# Editing a minibinder against AfaD

A tryptophan on a strand of the target, the protein AfaD from Gammaproteobacteria, was the meeting point for a strand and a helix of the 73-residue starting minibinder.

Target sequence: MNGSIRKMMRVTCGMLLMVMSGVSQAAELHLESRGGSGTQLRDGAKVATGRIICREAHTGFHVWMNERQVDGRAERYVVQSKDGRHELRVRTGGDGWSPVKGEGGKGVSRPGQEEQVFFDVMADGNQDIAPGEYRFSVGGACVVPQE

Starting binder: ERERERERDYAHVVLHDATLRVRDNANGNGNGIGLEFDARDRQFGRYTESELRRFQEEEARRRREEEEEEERQ

Predicted structure:
């Protein structure tokens, strides 16, 4: 059954409503910096807020950073400044997130089927952060159902 | 005898690289936190849990090697 019947109807004049997004991405990961006063960071101060979007069926979320881990703790990292002279200690997480368990585990996980959830990147300990540029590499994954 | 579902926890993986700029503001009310720039997103297919761990370890190793090489300059 070929439905070419609707092709005969033409709207000859007028603006077409534009169809958005013929492209659908199954997962997205976004980061937004959080401004604060000065370069003194208290423990838990938010350096960035992220969100992960999972558009296909899923049972959970996993977020990590591709930075040097501290003491093998899954959620804690050290980020170097671009010139290599300074460090910033951070941890990922926030309410609802749990560190991934096991030796070599990296990042934090959160169960759930929400399409979008948020996470934080926070200062890990009181510290003075030196001026400079700090590169972050963050990963995210949508955990899919198993059958 | 039946093991738990052998763990085909597939994940759709995205990497996001960003730069945080920190500026020294002597007035104390200007912020040292710069705007984030999306440098690029890299999207990958699905991984089992063990594949994801290997990927994470490999990426961490590569960053260490890059840091060590930069320190030699």
């Amino acid at each position: 059954m070929n439905g070419s019947i609707r092709k005969m109807m033409r709207v000859t004049c007028g603006m077409l409503l534009m169809v958005m997004s013929g492209v659908s991405q199954a997962a997205e990961l976004h980061l937004e910096s959080r401004g604060g006063s000065g370069t003194q960071l208290r423990d838990g101060a938010k350096v960035a807020t992220g969100r992960i979007i999972c558009r296909e069926a899923h049972t959970g979320f996993h977020v990590w950073m591709n930075e040097r881990q501290v003491d093998g703790r899954a959620e804690r990292y050290v980020v170097q400044s671009k010139d290599g002279r300074h460090e910033l200690r951070v941890r990922t997480g926030g309410d609802g997130w749990s560190p991934v368990k096991g030796e070599g585990g990296k990042g934090v996980s959160r169960p759930g089927q929400e399409e979008q959830v948020f996470f934080d990147v926070m200062a890990d300990g009181n510290q003075d952060i030196a001026p400079g540029e700090y590169r972050f590499s963050v990963g995210g994954a949508c955990v899919v159902p198993q059958e | 005898e039946r093991e738990r579902e052998r763990e085909r926890d597939y994940a759709h993986v995205v990497l996001h690289d960003a730069t945080l700029r920190v500026r020294d503001n002597a007035n104390g009310n200007g912020n040292g936190i710069g705007l984030e720039f999306d440098a690029r997103d890299r999207q990958f297919g699905r991984y089992t849990e063990s594949e994801l761990r290997r990927f994470q370890e490999e990426e961490a190793r590569r960053r260490r090697e890059e840091e060590e090489e930069e320190e030699r300059q």

That tryptophan, target W64, touched binder V13 on the first strand and binder L52, F55 and Q56 on the helix. The same binder strand made backbone hydrogen bonds along target G132 to V144. All structures and outcomes were computed rather than measured, with each effect judged by comparing predicted interfaces. Every round began from the best design so far, called the reference.

Round 1. A18L enlarged a first-strand alanine whose backbone paired with target F136. Predicted binding was essentially unchanged, and the edit was dropped. The leucine reached target L31 and F136, but binder I33 and R53 lost contacts, which may have offset the added packing.

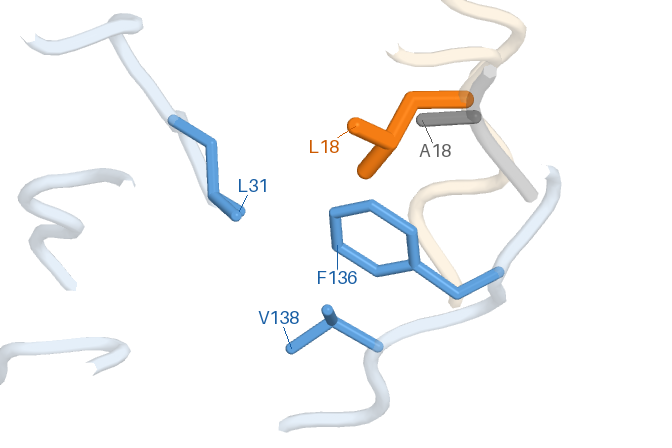
A18L is shown with the old side chain in gray, the new one in orange, and target L31, F136 and V138 in blue. These views use one predicted model apiece and draw its polar contacts as dashes; the text follows the consensus of the predictions, so the two can differ.

Round 2. A11P changed a first-strand alanine that grazed target A141, C142 and V144, while L52I changed a helix leucine resting on target W64. The variant ranked lower and could not be placed with confidence. Proline lacks an amide hydrogen and distorts strands, and isoleucine suits helices less well than leucine, so either could have been responsible.

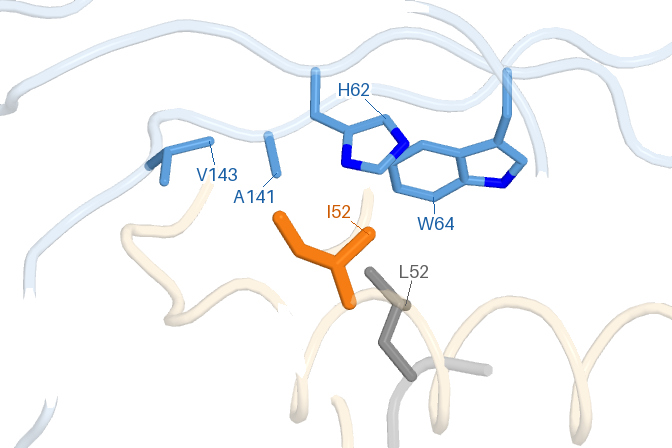
L52I is shown with target H62, W64, A141 and V143.

Round 3. H16L replaced a first-strand histidine that lay against target L29 and L31 and hydrogen-bonded to the L29 backbone; I33L altered a loop residue touching target G35. Predicted affinity rose, and this became the reference. Binder L16 kept its backbone pairing with target V138 and covered target L29, H30 and L31, while binder L33 made only glancing contact. Pairing with target V144 also passed from binder Y10 to D9. A nonpolar side chain plausibly suited the target leucines better, although neither edit was tested alone.

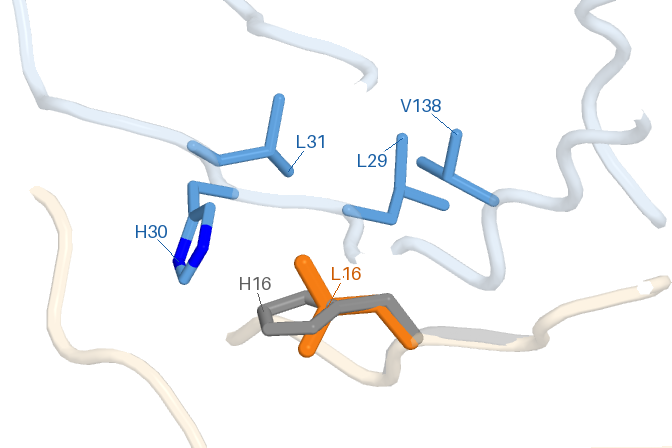
H16L is shown with target L29, H30, L31 and V138.

Round 4. G32T altered a loop glycine skimming target G36 to T39, and Q56L replaced a helix glutamine that hydrogen-bonded to target H62 and touched target W64 and K106. Predicted binding was much weaker. Of those partners, binder L56 kept only W64, and binder E59 left target N66. New backbone bonds around the loop apparently could not make up for losing the polar side chain or the flexible glycine.

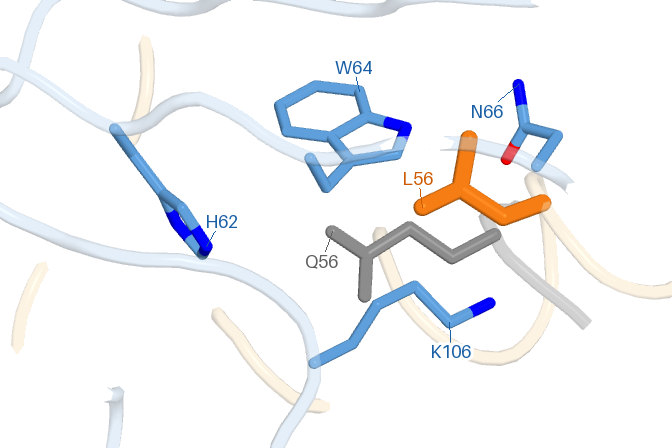
Q56L is shown with target H62, W64, N66 and K106.

Round 5. H12N replaced a first-strand histidine that touched target A26 and A27 and hydrogen-bonded to target E56. The edit was predicted to be harmless but was not adopted. Asparagine retained the alanine contacts and lost E56, suggesting that this hydrogen bond contributed little.

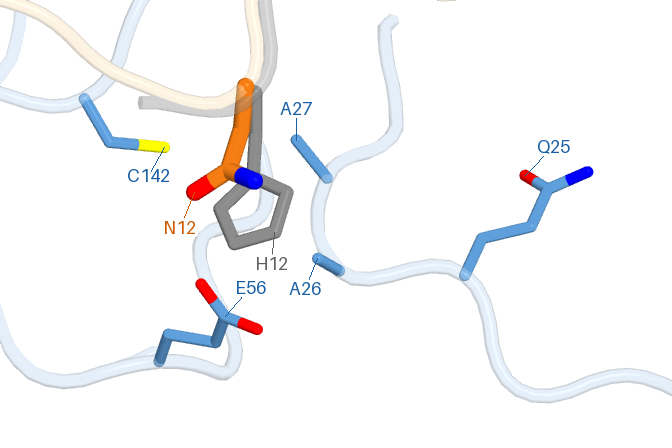
H12N is shown with target A26, A27 and E56.

Round 6. D24Y changed a loop aspartate lying against target P131, and L52W enlarged the helix leucine on target W64. The pair scored far below the reference. No reliable binding arrangement emerged, so crowding between the tryptophans is only one possible cause.

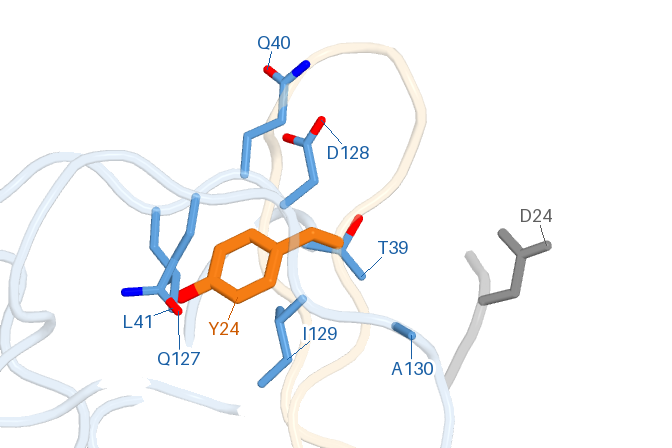
D24Y is shown near target T39, L41 and I129, with the variant laid onto the earlier design's pose.

Round 7. H12I replaced the histidine bonded to target E56, and A18W replaced the alanine against target F136. Predicted affinity fell. Binder I12 touched target A26, A27 and V144, while binder W18 reached target L31, A48 and F136. Since losing E56 had been tolerated in round 5, excess bulk at position 18 was a reasonable suspect, though the isoleucine could not be excluded.

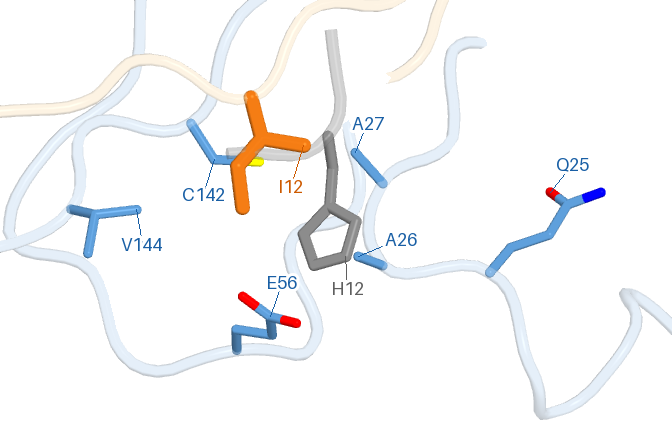
H12I is shown with target A26, A27, E56, C142 and V144.

Round 8. F55I and R63S both altered the helix. Binder F55 had rested on target W64, while binder R63 had formed a salt bridge with target E67, touched target N66 and S137, and hydrogen-bonded to the backbone of target R135. The variant ranked far lower. The isoleucine had no lasting contact and the serine scarcely reached N66 and E67, so the shorter side chains probably loosened the helix's hold.

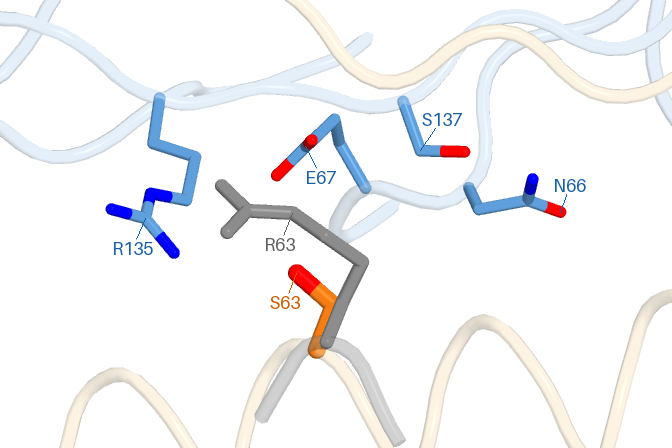
R63S is shown with target N66, E67, R135 and S137.

Round 9. L20P changed a first-strand leucine that touched target V47 and Y134 and paired with the Y134 backbone; L33V shortened a loop residue loosely near target R34 to G36. Predicted affinity fell sharply, and the binder's placement became uncertain. Proline cannot donate a backbone hydrogen bond, making broken strand pairing the likelier cause.

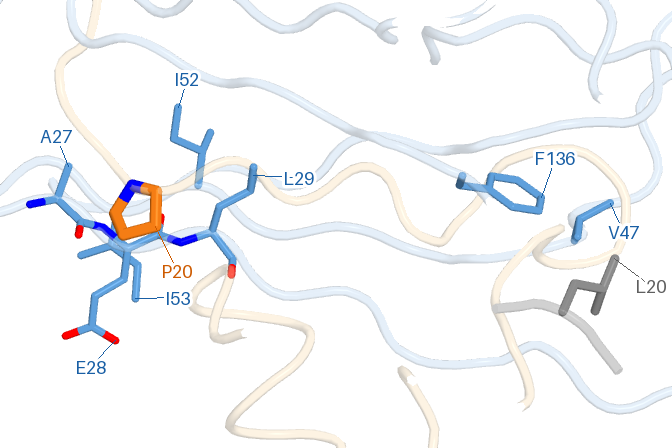
L20P is shown with target L29, V47 and F136, with the variant laid onto the earlier design's pose.

Round 10. D9S changed the aspartate paired with target V144, and R23H changed an arginine brushing target T39 and P131 at the first strand's other end. The variant scored level with the reference and was set aside. Binder S9 kept the pairing and added a hydrogen bond to target Q146, while binder H23 stayed peripheral. Neither original charge appeared essential.

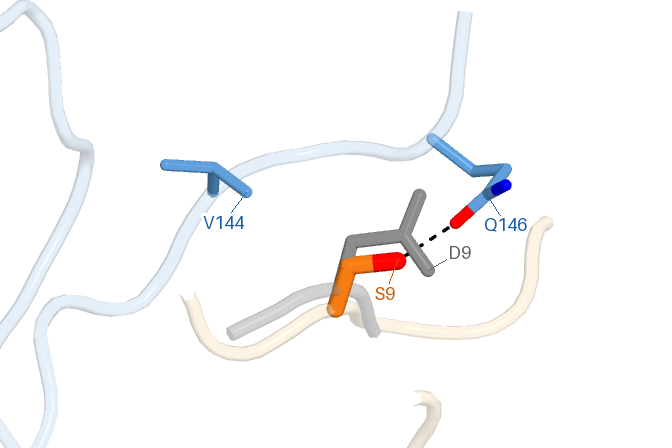
D9S is shown with target V144 and Q146.

Round 11. D9L replaced that same aspartate, and L20V shortened the leucine against target V47 and Y134. Predicted binding was weaker. Both positions kept their backbone bonds, and binder L9 added packing against target V144, but binder V20 traded the leucine's side-chain partners for target F136. Valine may have been too short to fill this hydrophobic space.

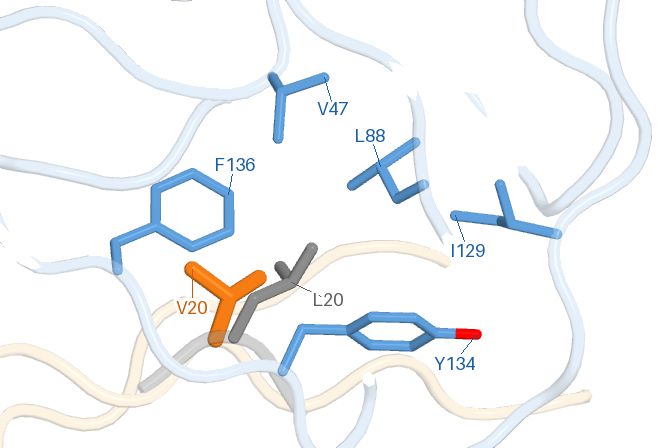
L20V is shown with target V47, Y134 and F136.

Round 12. L15F enlarged a first-strand leucine in light contact with target W64, N66, V138 and G139. E70F replaced a helix glutamate that touched target K82 and formed a salt bridge with target R135. Together they were predicted to be very harmful. Binder F15 met target W64 and G139, and binder F70 lay along target K82 to G84. The lost charge pair or crowding beside W64 could explain the result.

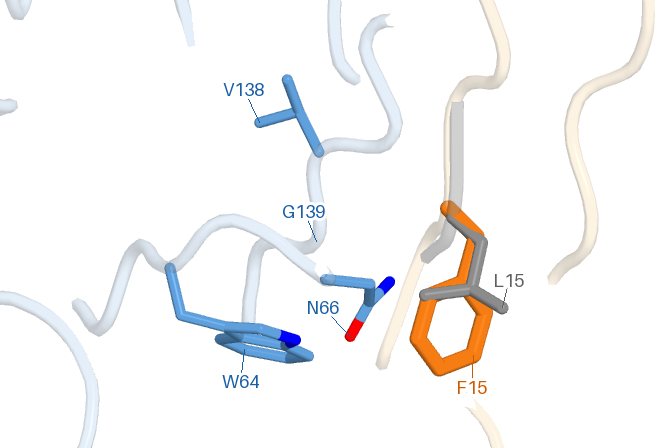
L15F is shown with target W64, N66, V138 and G139.

Round 13. G32Q added a side chain to the loop near target G36 to T39, and L52G removed one from the helix at target W64. The design scored far below the reference. Binder Q32 made only faint contact, and binder G52 made none that persisted. Glycine probably both uncovered W64 and destabilized the helix, though the loop edit may have contributed.

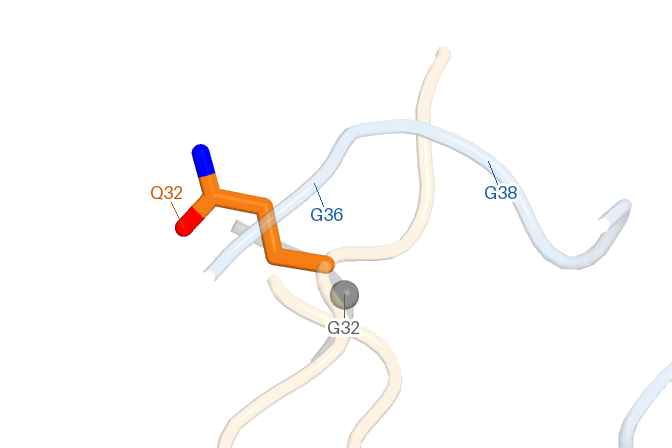
G32Q is shown with target G36 and G38.

Round 14. N31D changed a loop asparagine grazing target G36, and L35F enlarged a second-strand leucine against target S33. Predicted affinity held steady, and the reference stayed. Binder F35 still touched S33 and binder D31 remained at the margin, so neither the ring nor the charge seemed to find a useful new partner.

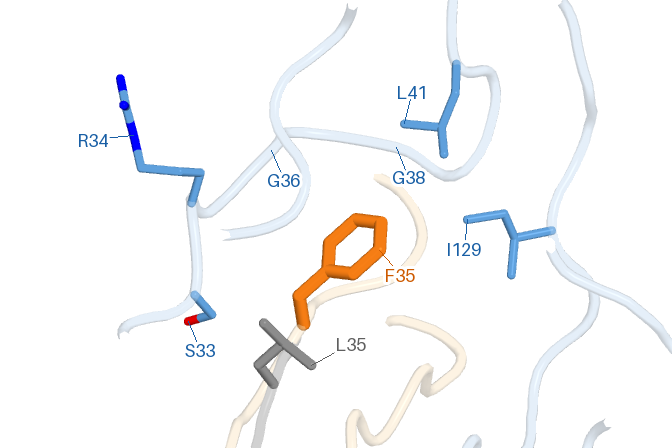
L35F is shown with target S33, R34 and G36, with the old binder laid onto the new pose.

Round 15. D9Y replaced the aspartate paired with target V144, and F37I replaced a second-strand phenylalanine against target L31 and E32. The variant ranked higher, and both edits were carried forward. Binder Y9 kept the pairing and leaned on target Q146; binder I37 only brushed target L31, while binder L35 gained target E32. The tyrosine's broader surface or a resettled second strand may have helped, but their effects were not separated.

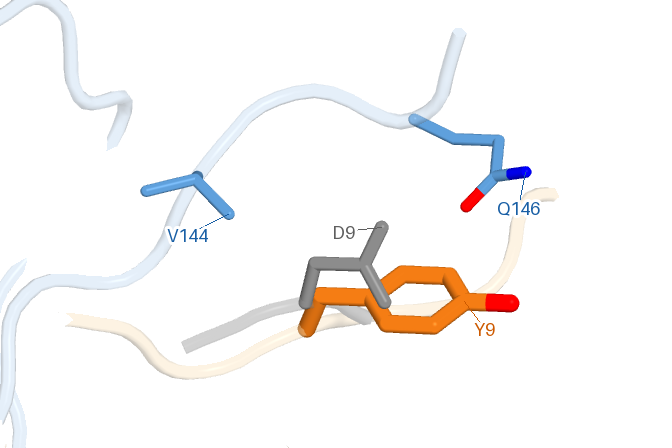
D9Y is shown with target V144 and Q146.

Round 16. L15Y enlarged the leucine loosely beside target W64 and N66, and G34V replaced a second-strand glycine grazing target S33. Predicted affinity fell. Binder Y15 hydrogen-bonded to target N66 and lay along target S137 to G139, binder V34 found no stable partner, and the binder shifted on the target. As in round 12, a ring at position 15 may have been hard to accommodate, though both tests included another edit.

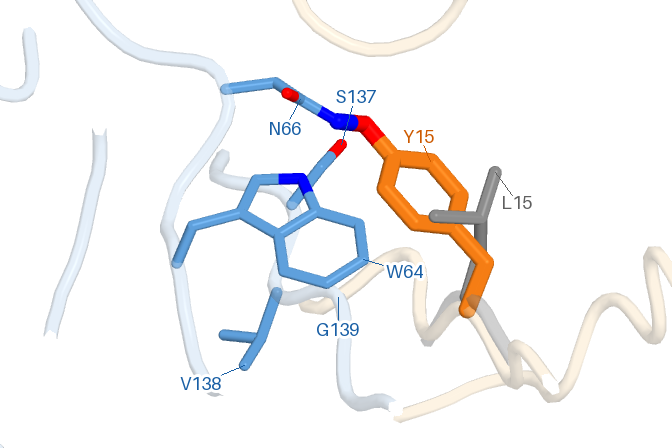
L15Y is shown with target W64, N66 and S137 to G139.

Round 17. E49N changed a helix glutamate with no persistent target contact, and E71D shortened another that touched target G84. Predicted binding was much weaker. Binder N49 remained unengaged, and binder D71 only skimmed target Q80 and G84. These small contact changes did not explain so large a loss.

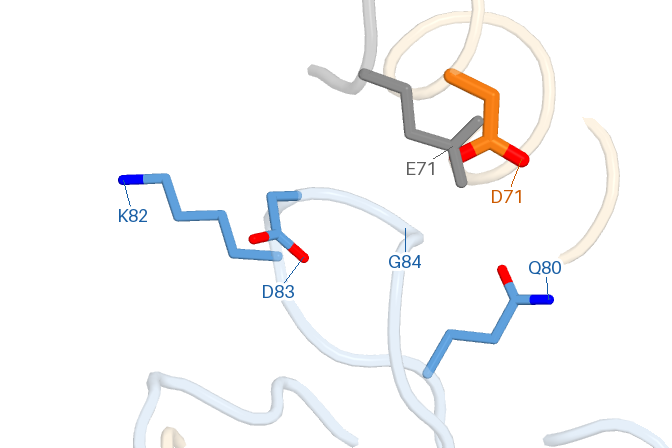
E71D is shown with target Q80, K82, D83 and G84.

Round 18. L35M replaced the second-strand leucine, which by then touched target L31, E32, S33 and F136. It ranked alongside the reference and was not kept. Methionine made a backbone hydrogen bond to target S33 and touched target G35. Together with round 14, this suggested a position tolerant of different large nonpolar residues.

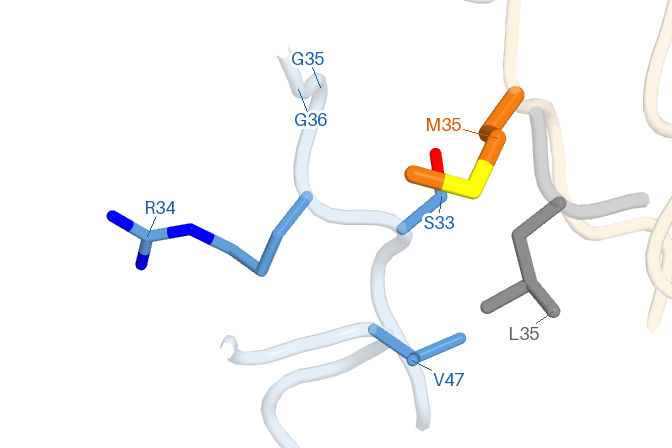
L35M is shown with target S33, G35 and V47, with the old binder laid onto the new pose.

Round 19. A18V enlarged the first-strand alanine that paired with and touched target F136. It scored above the reference and was kept. Valine preserved those contacts and reached target L31, while pairing at the strand's start moved to join binder R8 with target Q146 and binder Y10 with target V144. That shift had also appeared in round 18 without benefit, so valine's compact, strand-favoring shape was the likelier explanation. Leucine had reached the same partners with no gain, albeit in the starting design.

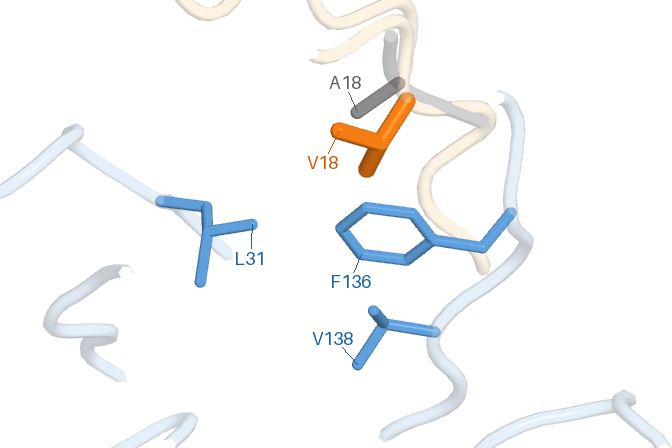
A18V is shown with target L31, F136 and V138.

The design from round 19 was the best overall, carrying D9Y, H16L, A18V, I33L and F37I. It ranked far higher than the start, and its interface was predicted with confidence.

Final binder: ERERERERYYAHVVLLDVTLRVRDNANGNGNGLGLEIDARDRQFGRYTESELRRFQEEEARRRREEEEEEERQ

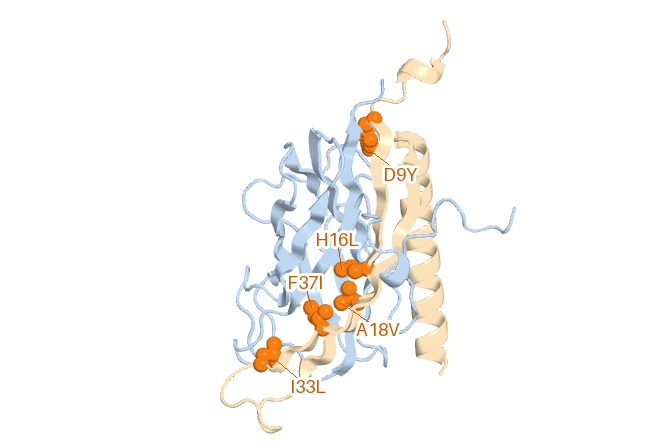
The final complex is shown with the target in pale blue, the binder in pale orange, and side chains that differ from the start as orange spheres.

Against AfaD, the predictions favored an unbroken binder strand paired along target G132 to Q146, with nonpolar side chains of moderate size at binder positions 14, 16, 18, 20 and 22 facing target L29, L31, Y134 and F136. Valine at 18 was the only improvement isolated by a single edit. Leucine at 16 and tyrosine at 9 each arrived with a partner edit, while positions 12 and 35 tolerated some variation.

On the helix, the predictions favored keeping binder L52, F55 and Q56 around target W64, along with the charges of binder R63 and E70 opposite target E67 and R135. They disfavored proline in the pairing strand, aromatic rings at 15, tryptophan at 18, a shorter residue at 20, and replacement of binder G32, G34, or E49 together with E71, although all these cautions came from paired edits. Added contacts alone were a poor guide, since several bulky residues touched more of the target in designs that ranked lower.